Engineer: The target is a PIN domain nuclease from Flavobacterium sp., possibly a single domain of the protein, and the binder is a nanobody.

Target sequence: MYLLDTNAIIDYLNNKLSSETNILMDNISIPQISIATRIELSILPNADEKQIEIINQYISYCTVFELTEDVVLKIIEIRKKYKIRDFDSIIAATALVHKLTLITSDKDFNNIRKLKIIAPNKL

Starting nanobody: QVQLVESGGGLVQAGGSLRLSCVVSGSVSSFNVMGWYRQAPGKQRELVAAIIGVGRTKYVDSVKGRFTISKDNAKKTVYLQMNSLKPEDTADYFCNLEFLWDSDSDVWGQGTQVTVSS

Modelled complex:
């Protein structure tokens, strides 16, 4: 269904999304994230103990997609065709392999063929 | 935009029970920090109980075993069940919602008075 990027999750936890997007996010019973997003959520600077606990609770409800061989091969394909950051290539590859719609505000993904994208504030 | 409305306070005899409710209006993620604080006359506001995220709870030592905080996400309501009440529990009780990364925008309710008589 959906793959969530880091900023979408942080905005959700900070109540920065529209009411419609919050309802969508609340109705996702099992949020899905790439290993890149899993790492990014765990290394946020200046998080206090409460913030870290909430992030870890959220991650515990997620499916975290591993870097399987088919994802690795997709990363290589994307990196040969597109100028994209390393973590973004992992996110895009994960979405493509698992046939998920990526929820992100990052327009750098827009040029990737077959990748479905929804901006969080456009739902 | 987000508002908190408490209810359930009142006068109760020592040893009695009350259940406070805090209804959240507006759009808020289910992964927040909500708590109950209390303030007796002439004292600073103190934490009583908190729910961190979807169920991890914390309590001040003086209420452990007597008070229970719980949350109903479908009703957007946080509860404080107060059992074995003591005169020392007499205070205004306030509901609080804390946002991740932006503690300056915490939301507070107007409060509900709990009076425990001997």
């Amino acid at each position: 269904m959906y793959l969530l990027d880091t900023n979408a999750i942080i905005d959700y936890l900070n109540n920065k999304l529209s009411s419609e997007t919050n309802i969508l996010m609340d109705n996702i019973s099992i949020p899905q994230i790439s290993i890149a997003t899993r790492i990014e959520l765990s290394i946020l600077p200046n998080a206090d103990e409460k913030q870290i606990e909430i992030i870890n609770q959220y991650i515990s409800y997620c499916t975290v997609f591993e870097l399987t061989e088919d994802v690795v091969l997709k990363i290589i394909e994307i990196r040969k065709k597109y100028k994209i950051r390393d973590f973004d290539s992992i996110i895009a590859a994960t979405a493509l392999v698992h046939k998920l719609t990526l929820i992100t505000s990052d327009k750098d993904f827009n040029n990737i063929r077959k990748l479905k994208i929804i901006a969080p504030n456009k739902l | 935009q987000v508002q908190l409305v408490e209810s359930g306070g009142g006068l109760v005899q020592a040893g009695g029970s009350l259940r406070l409710s805090c209804v959240v209006s507006g759009s808020v993620s289910s992964f927040n920090v909500m708590g109950w604080y209390r303030q007796a006359p002439g004292k600073q506001r103190e934490l009583v109980a908190a729910i961190i995220g979807v169920g991890r709870t914390k309590y001040v030592d003086s209420v452990k075993g007597r008070f229970t905080i719980s949350k109903d996400n479908a009703k957007k309501t946080v509860y404080l069940q107060m059992n074995s009440l003591k005169p020392e529990d007499t205070a205004d009780y306030f509901c609080n919602l804390e946002f991740l990364w932006d503690s300056d925008s915490d939301v507070w309710g107007q409060g509900t008075q709990v009076t425990v008589s001997s």

Where does the nanobody sit?

Analyst: On a mostly helical surface, where target Tyr12, Leu13, Ile54, Tyr58 and Tyr61 offer hydrophobic packing among polar neighbours. All structures and outcomes here are computed rather than measured. Numbering runs sequentially along each chain, not by an antibody scheme.

Engineer: The first round is Val54→Leu/Lys58→Tyr, in the binder's CDR2. What happens?

Analyst: The pair is predicted to be damaging. Binder Val54 lies against target Tyr61 and hydrogen-bonds through its backbone to target Gln57, while binder Lys58 has no stable partner. The mutant cannot be placed reliably, so its contacts offer no explanation.

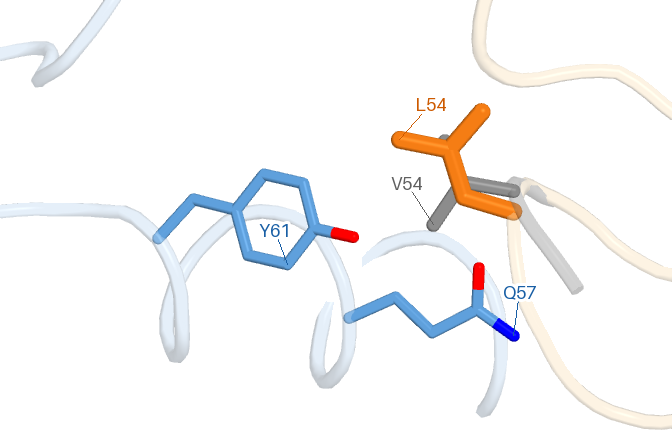
Binder Val54→Leu near target Gln57 and Tyr61, with the old side chain gray, the new one orange and target residues blue. Each close-up shows one of several predicted models, with close polar atoms joined by dashes; a bond that most other predictions lack is treated as absent in the text.

Engineer: What about Ser29→Pro/Asn32→Leu, in CDR1?

Analyst: The predicted effect is negative. Binder Ser29 hydrogen-bonds to the backbone of target Tyr12, and binder Asn32 only grazes target Ile54. Proline lacks serine's hydroxyl, a possible cost, but the new pose is too uncertain to confirm that.

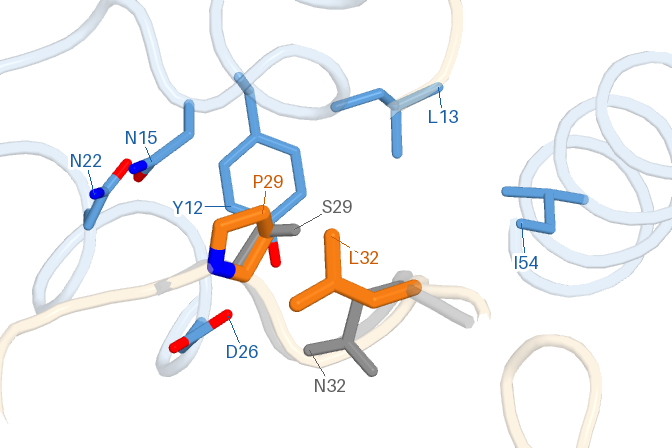
Binder Ser29→Pro/Asn32→Leu with target Tyr12, Asn15 and Ile54.

Engineer: And Val28→Ala/Phe31→Leu/Ile52→Tyr, across CDR1 and CDR2?

Analyst: That is predicted to be strongly deleterious. Binder Phe31 nestles among target Tyr12, Leu13, Gln57, Tyr58 and Tyr61, binder Ile52 meets target Glu53, Ile54 and Gln57, and binder Val28 is peripheral. No dependable pose emerges, but removing one ring and adding another may spoil the fit.

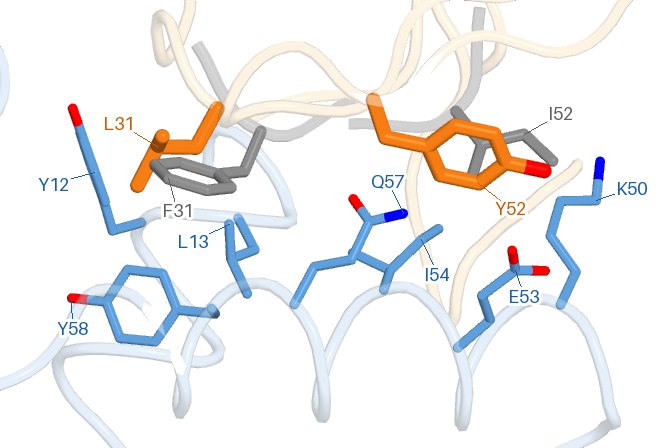
Binder Phe31→Leu/Ile52→Tyr among target Tyr12, Ile54, Gln57 and Tyr58.

Engineer: How does Phe31→Leu/Asp102→Val, in CDR1 and CDR3, fare?

Analyst: It is predicted to be damaging. Binder Asp102 has no lasting contact, so suspicion falls on losing the Phe31 ring among the target's tyrosines. However, the mutant's placement is unresolved and neither mutation is isolated.

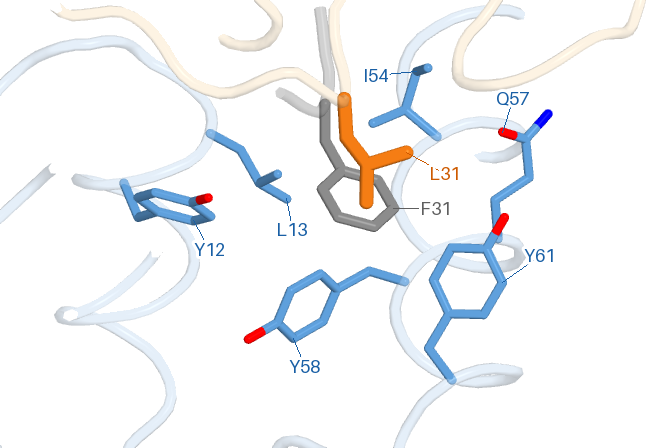
Binder Phe31→Leu beside target Tyr12, Tyr58 and Tyr61.

Engineer: Next is Lys58→Ala/Phe99→Gly/Leu100→Trp, in CDR2 and CDR3.

Analyst: This is predicted to be neutral, so the starting design remains the current lead. Binder Gly99 gives up phenylalanine's contact with target Asn15. Binder Trp100 keeps leucine's packing against target Gln51 and Ile54, adds target Leu13 and Asn14, and hydrogen-bonds to the Leu13 backbone. Gain and loss may cancel, with binder position 58 unengaged either way.

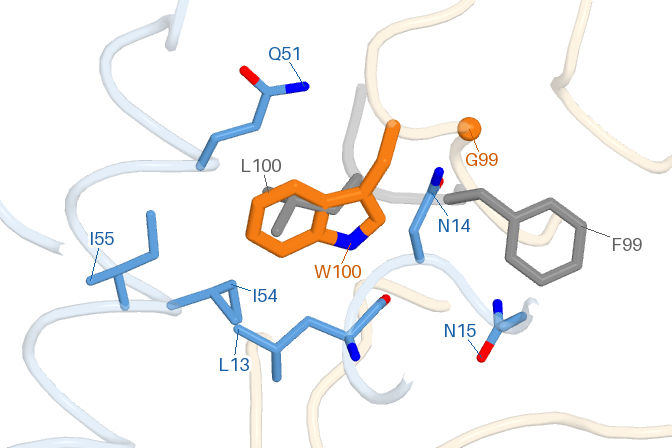
Binder Phe99→Gly/Leu100→Trp with target Leu13, Asn14, Asn15 and Gln51.

Engineer: What does Ser29→Asp/Val54→Leu do in CDR1 and CDR2?

Analyst: Its predicted effect is sharply negative. Binder Ser29 may donate its hydrogen bond to the target Tyr12 backbone, which charged aspartate could not do, and leucine adds bulk where valine meets target Tyr61. Without a trustworthy pose, both explanations are conjecture.

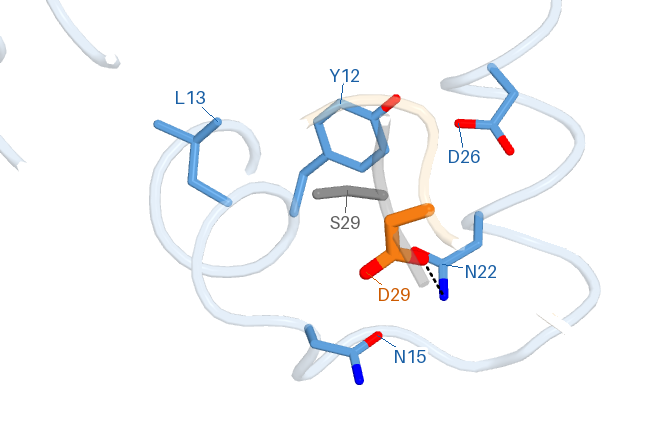
Binder Ser29→Asp near target Tyr12, Asn22 and Asp26.

Engineer: And Asn32→Val/Arg56→Ser, in the same loops?

Analyst: The pair is predicted to be beneficial and becomes the current lead. Binder Ser56 replaces arginine's salt bridge and packing against target Glu53 with a hydrogen bond. Binder Val32 brushes target Leu13 as well as Ile54, and may suit these nonpolar neighbours better than asparagine. Yet binder Ser27, Ser29 and Ser30 lose hydrogen bonds, so the contacts do not readily explain the gain.

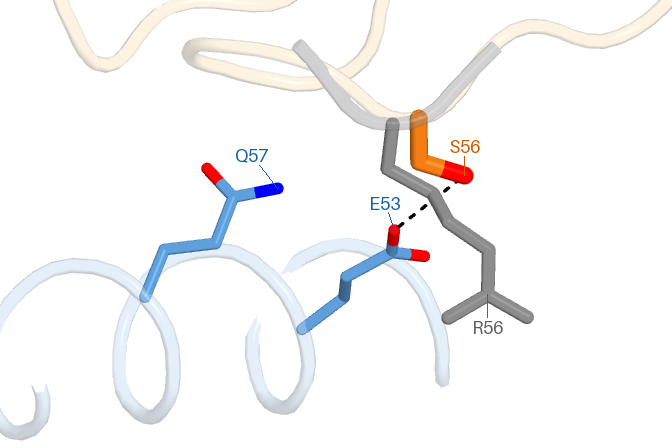
Binder Arg56→Ser beside target Glu53 and Gln57.

Engineer: On that lead, what comes of Gly55→Ala/Leu100→Pro, in CDR2 and CDR3?

Analyst: It is predicted to be tolerated, with no gain, and is not kept. Binder position 55 skims target Gln57 in both forms. Binder Pro100 retains the backbone hydrogen bond to target Gln51 and contact with target Ile54, suggesting that leucine's extra packing against target Lys50 and Gln51 is dispensable.

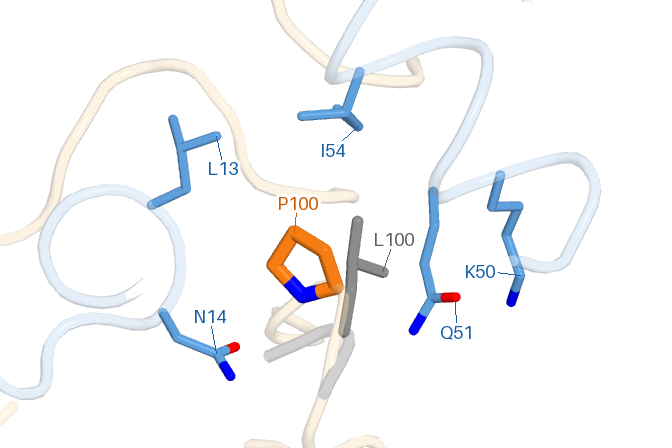
Binder Leu100→Pro with target Lys50, Gln51 and Ile54.

Engineer: The next round is Val54→Pro/Leu100→Pro/Ser105→Gln, again in CDR2 and CDR3.

Analyst: This is predicted to be advantageous, and all three carry forward. Binder Gln105 hydrogen-bonds to target Lys16, where the shorter serine had no steady partner. Binder Pro54 keeps the contact with target Tyr61 but drops the backbone bond to target Gln57, while binder Pro100 rests against target Asn14 and Ile54. Binder Ser27 and Ser29 also regain hydrogen bonds. Glutamine's reach or proline's stiffness may help, but their shares cannot be separated.

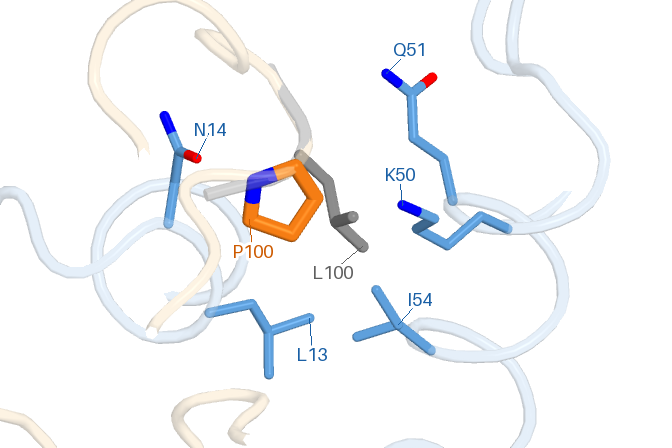
Binder Leu100→Pro near target Asn14, Gln51 and Ile54.

Engineer: What about Ser30→Gln/Ile52→Lys, in CDR1 and CDR2?

Analyst: That is predicted to be deleterious. Binder Gln30 still hydrogen-bonds to target Asp26. Binder Lys52 gains a salt bridge to target Glu53 and a backbone bond to target Gln57, but forfeits isoleucine's packing against target Ile54 and Gln57. Binder Pro54 also leaves target Tyr61. The polar gains apparently do not repay the lost packing.

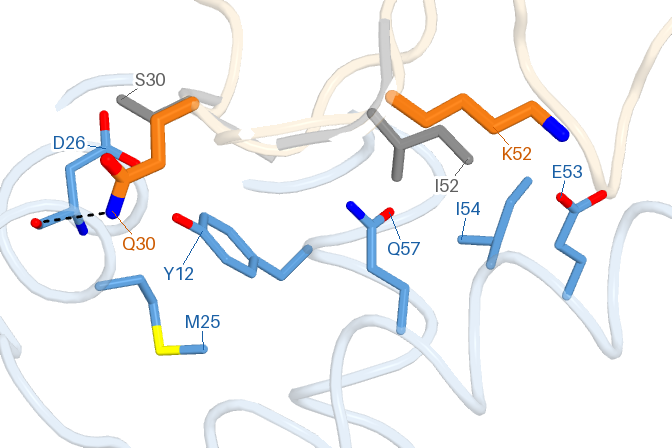
Binder Ser30→Gln/Ile52→Lys with target Asp26, Glu53 and Ile54.

Engineer: And Val32→Tyr/Ser56→Gln, in those same loops?

Analyst: The predicted effect is negative. In the current lead, binder Val32 sits against target Asn15, which tyrosine hardly engages, perhaps because its ring fits poorly. Binder Gln56 keeps contact with target Gln57 and adds a hydrogen bond to target Glu53. CDR1 gains hydrogen bonds too, so these alone are a poor guide.

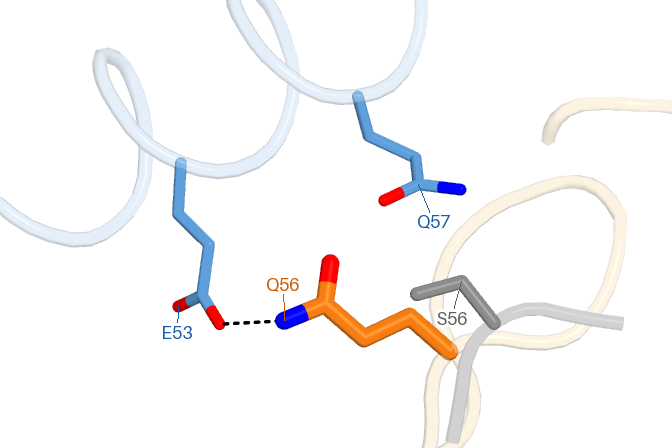
Binder Ser56→Gln beside target Glu53 and Gln57.

Engineer: How does Phe31→Met/Glu98→Asp, in CDR1 and CDR3, turn out?

Analyst: It is predicted to be severely damaging. Binder Met31 holds target Tyr12 and Tyr58 but loses the ring's contacts with target Leu13, Gln57 and Tyr61. The shorter binder Asp98 preserves the salt bridge to target Lys50 without glutamate's packing, and neighbouring CDR3 contacts fall away. Thinner packing in either loop could be responsible.

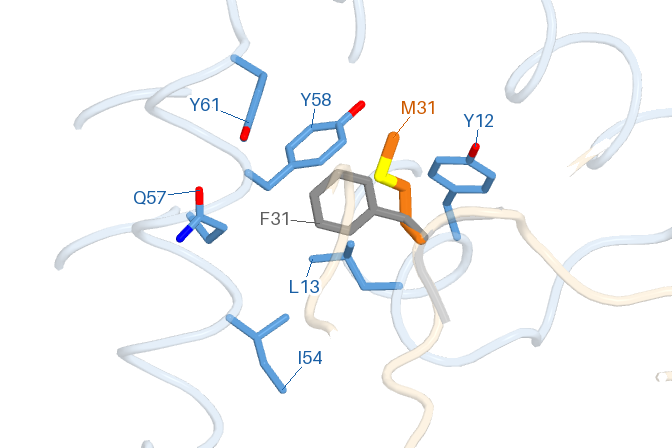
Binder Phe31→Met among target Tyr12, Leu13, Tyr58 and Tyr61.

Engineer: What follows from Gly55→Ala/Lys58→Asn, both in CDR2?

Analyst: The predicted effect is positive, making this the current lead. Binder Ala55 sets its methyl group against target Tyr61, where glycine had no stable contact. Binder Lys58, by now salt-bridged to target Glu53, gives way to an asparagine lying against target Gln57. The pose shifts, with binder Ser27 losing contacts as Ser30 engages target Asn15 and Asn22. Since Ala55 appeared earlier in a neutral pair, any benefit from it probably depends on context.

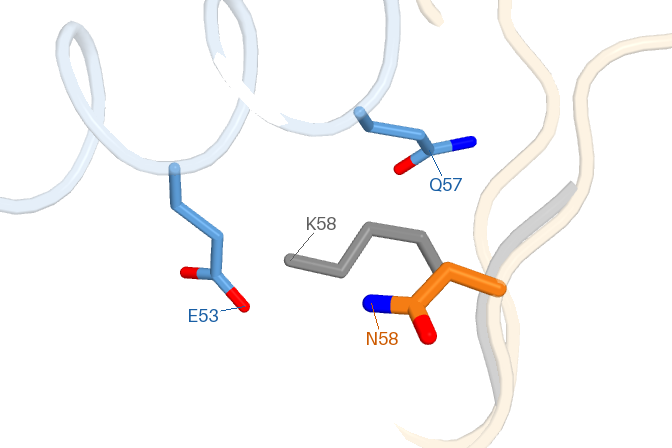
Binder Lys58→Asn near target Glu53 and Gln57, with the old binder laid onto the new pose.

Engineer: Then Ser30→Asn/Ala50→Lys, in CDR1 and CDR2?

Analyst: These are predicted to be beneficial together, and both are kept. Binder Asn30 trades serine's hydrogen bond to target Asn15 for one to the target Leu17 backbone, which binder Ser29 relinquishes, and fits against target Asn15 and Asn22. Binder Lys50, like the alanine, makes only glancing contact. Elsewhere, binder Asp106 gains a salt bridge to the target's Lys50, so the benefit may be partly indirect.

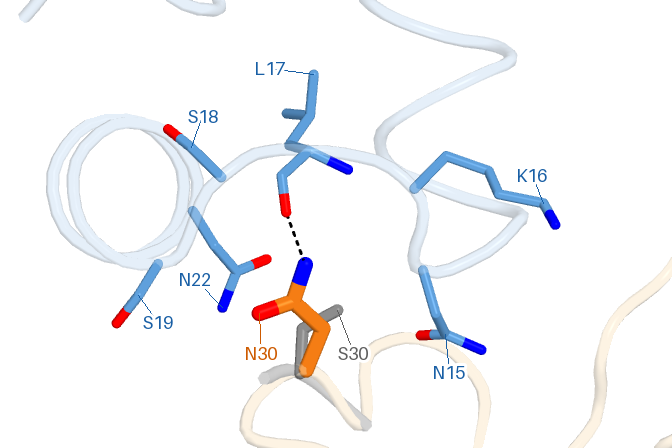
Binder Ser30→Asn with target Asn15, Leu17 and Asn22.

Engineer: What about Val32→Ile/Ile52→Met/Ser56→Val, also in CDR1 and CDR2?

Analyst: The combination is predicted to be highly deleterious. Binder Ser56 now hydrogen-bonds to target Gln57 through both side chain and backbone, and valine, with no hydroxyl, only lies against target Tyr58 and Tyr61. Binder Met52 exchanges target Tyr58 for Leu13, while binder Ile32 keeps valine's contacts. The lost hydrogen bonds are a plausible cause, although binder Val33 and Ala55 also lose packing.

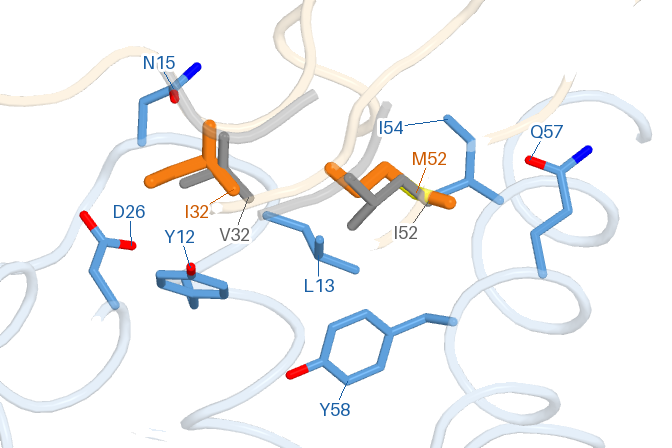
Binder Val32→Ile/Ile52→Met among target Tyr12, Leu13, Ile54 and Tyr58.

Engineer: And Val33→Pro/Gly53→Glu, in the same two loops?

Analyst: This round is predicted to be damaging. Binder Pro33 keeps target Ile54 but loses target Leu13, and binder position 53 is marginal in either form. The pose moves, and binder Asn30 loses its contacts while Ser27 gains some. Adding proline and removing glycine both restrict the backbone, which may disfavor the lead's loop shapes.

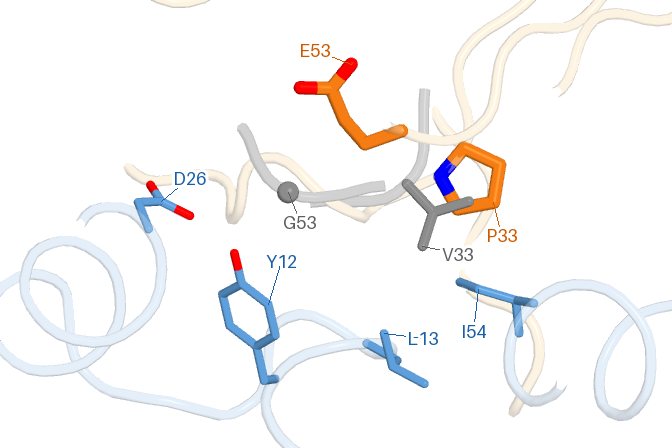
Binder Val33→Pro/Gly53→Glu near target Tyr12, Leu13, Asp26 and Ile54.

Engineer: What does Ile52→His/Asp106→Ser do in CDR2 and CDR3?

Analyst: Its predicted effect is strongly negative. The more polar binder His52 retains target Gln57 but loses target Ile54 and Tyr58, and uncharged binder Ser106 cannot keep the salt bridge to target Lys50. The pose shifts and binder Asn30 disengages. Lost hydrophobic packing and lost charge pairing could both contribute.

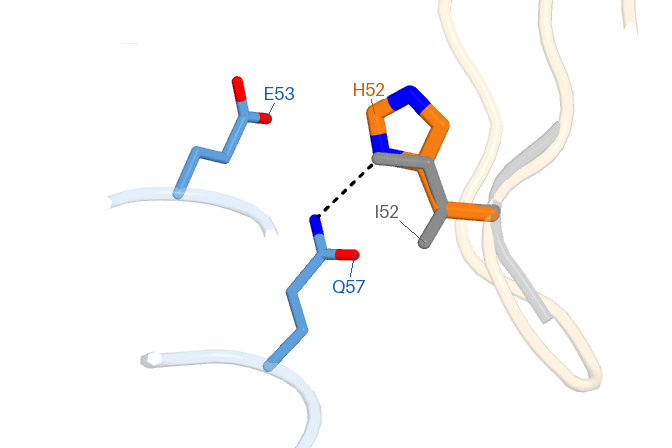
Binder Ile52→His beside target Glu53 and Gln57, with the old binder laid onto the new pose.

Engineer: Which design is best overall?

Analyst: The current lead, carrying Ser30→Asn/Asn32→Val/Ala50→Lys/Val54→Pro/Gly55→Ala/Arg56→Ser/Lys58→Asn/Leu100→Pro/Ser105→Gln. It is predicted to be far better than the start, with a confidently modelled interface.

Final sequence: QVQLVESGGGLVQAGGSLRLSCVVSGSVSNFVVMGWYRQAPGKQRELVAKIIGPASTNYVDSVKGRFTISKDNAKKTVYLQMNSLKPEDTADYFCNLEFPWDSDQDVWGQGTQVTVSS

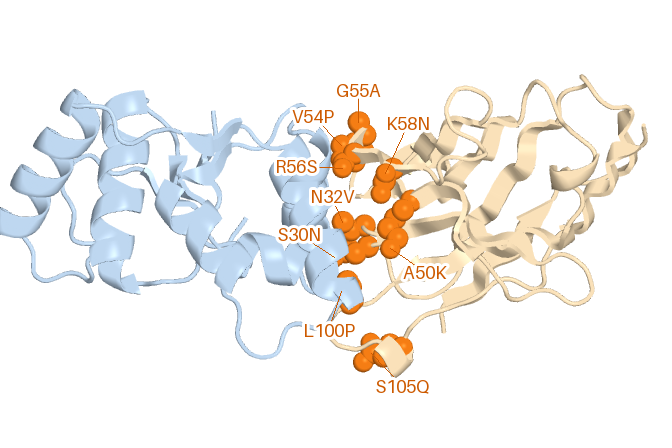
The whole final complex, with the target pale blue, the binder pale orange and side chains that differ from the start as orange spheres.

Engineer: So what does this target want from a binder?

Analyst: The predictions favor a hydrophobic centre with polar contacts around it. Binder Val32, Val33 and Ile52 cover target Tyr12, Leu13, Ile54 and Tyr58 with compact, branched side chains. Binder Pro100 and Trp101 extend the packing to target Asn14 and Ile55, and the small binder Ala55 meets target Tyr61. Around them, short polar side chains supply hydrogen bonds, binder Asn30 to the target Leu17 backbone and binder Ser56 to target Gln57. Acidic CDR3 residues pair with lysines, binder Glu98 and Asp106 with target Lys50, and binder Asp102 with target Lys16.

As for what to avoid, every round replacing binder Ser29, Phe31 or Ile52 fares worse, though the first two are varied only before the pose shifts and are not among the final design's main contacts. The predictions also disfavor trading central packing for polar contacts, or giving up the Ser56 hydrogen bonds. Because the mutations always come in groups, each preference remains an inference.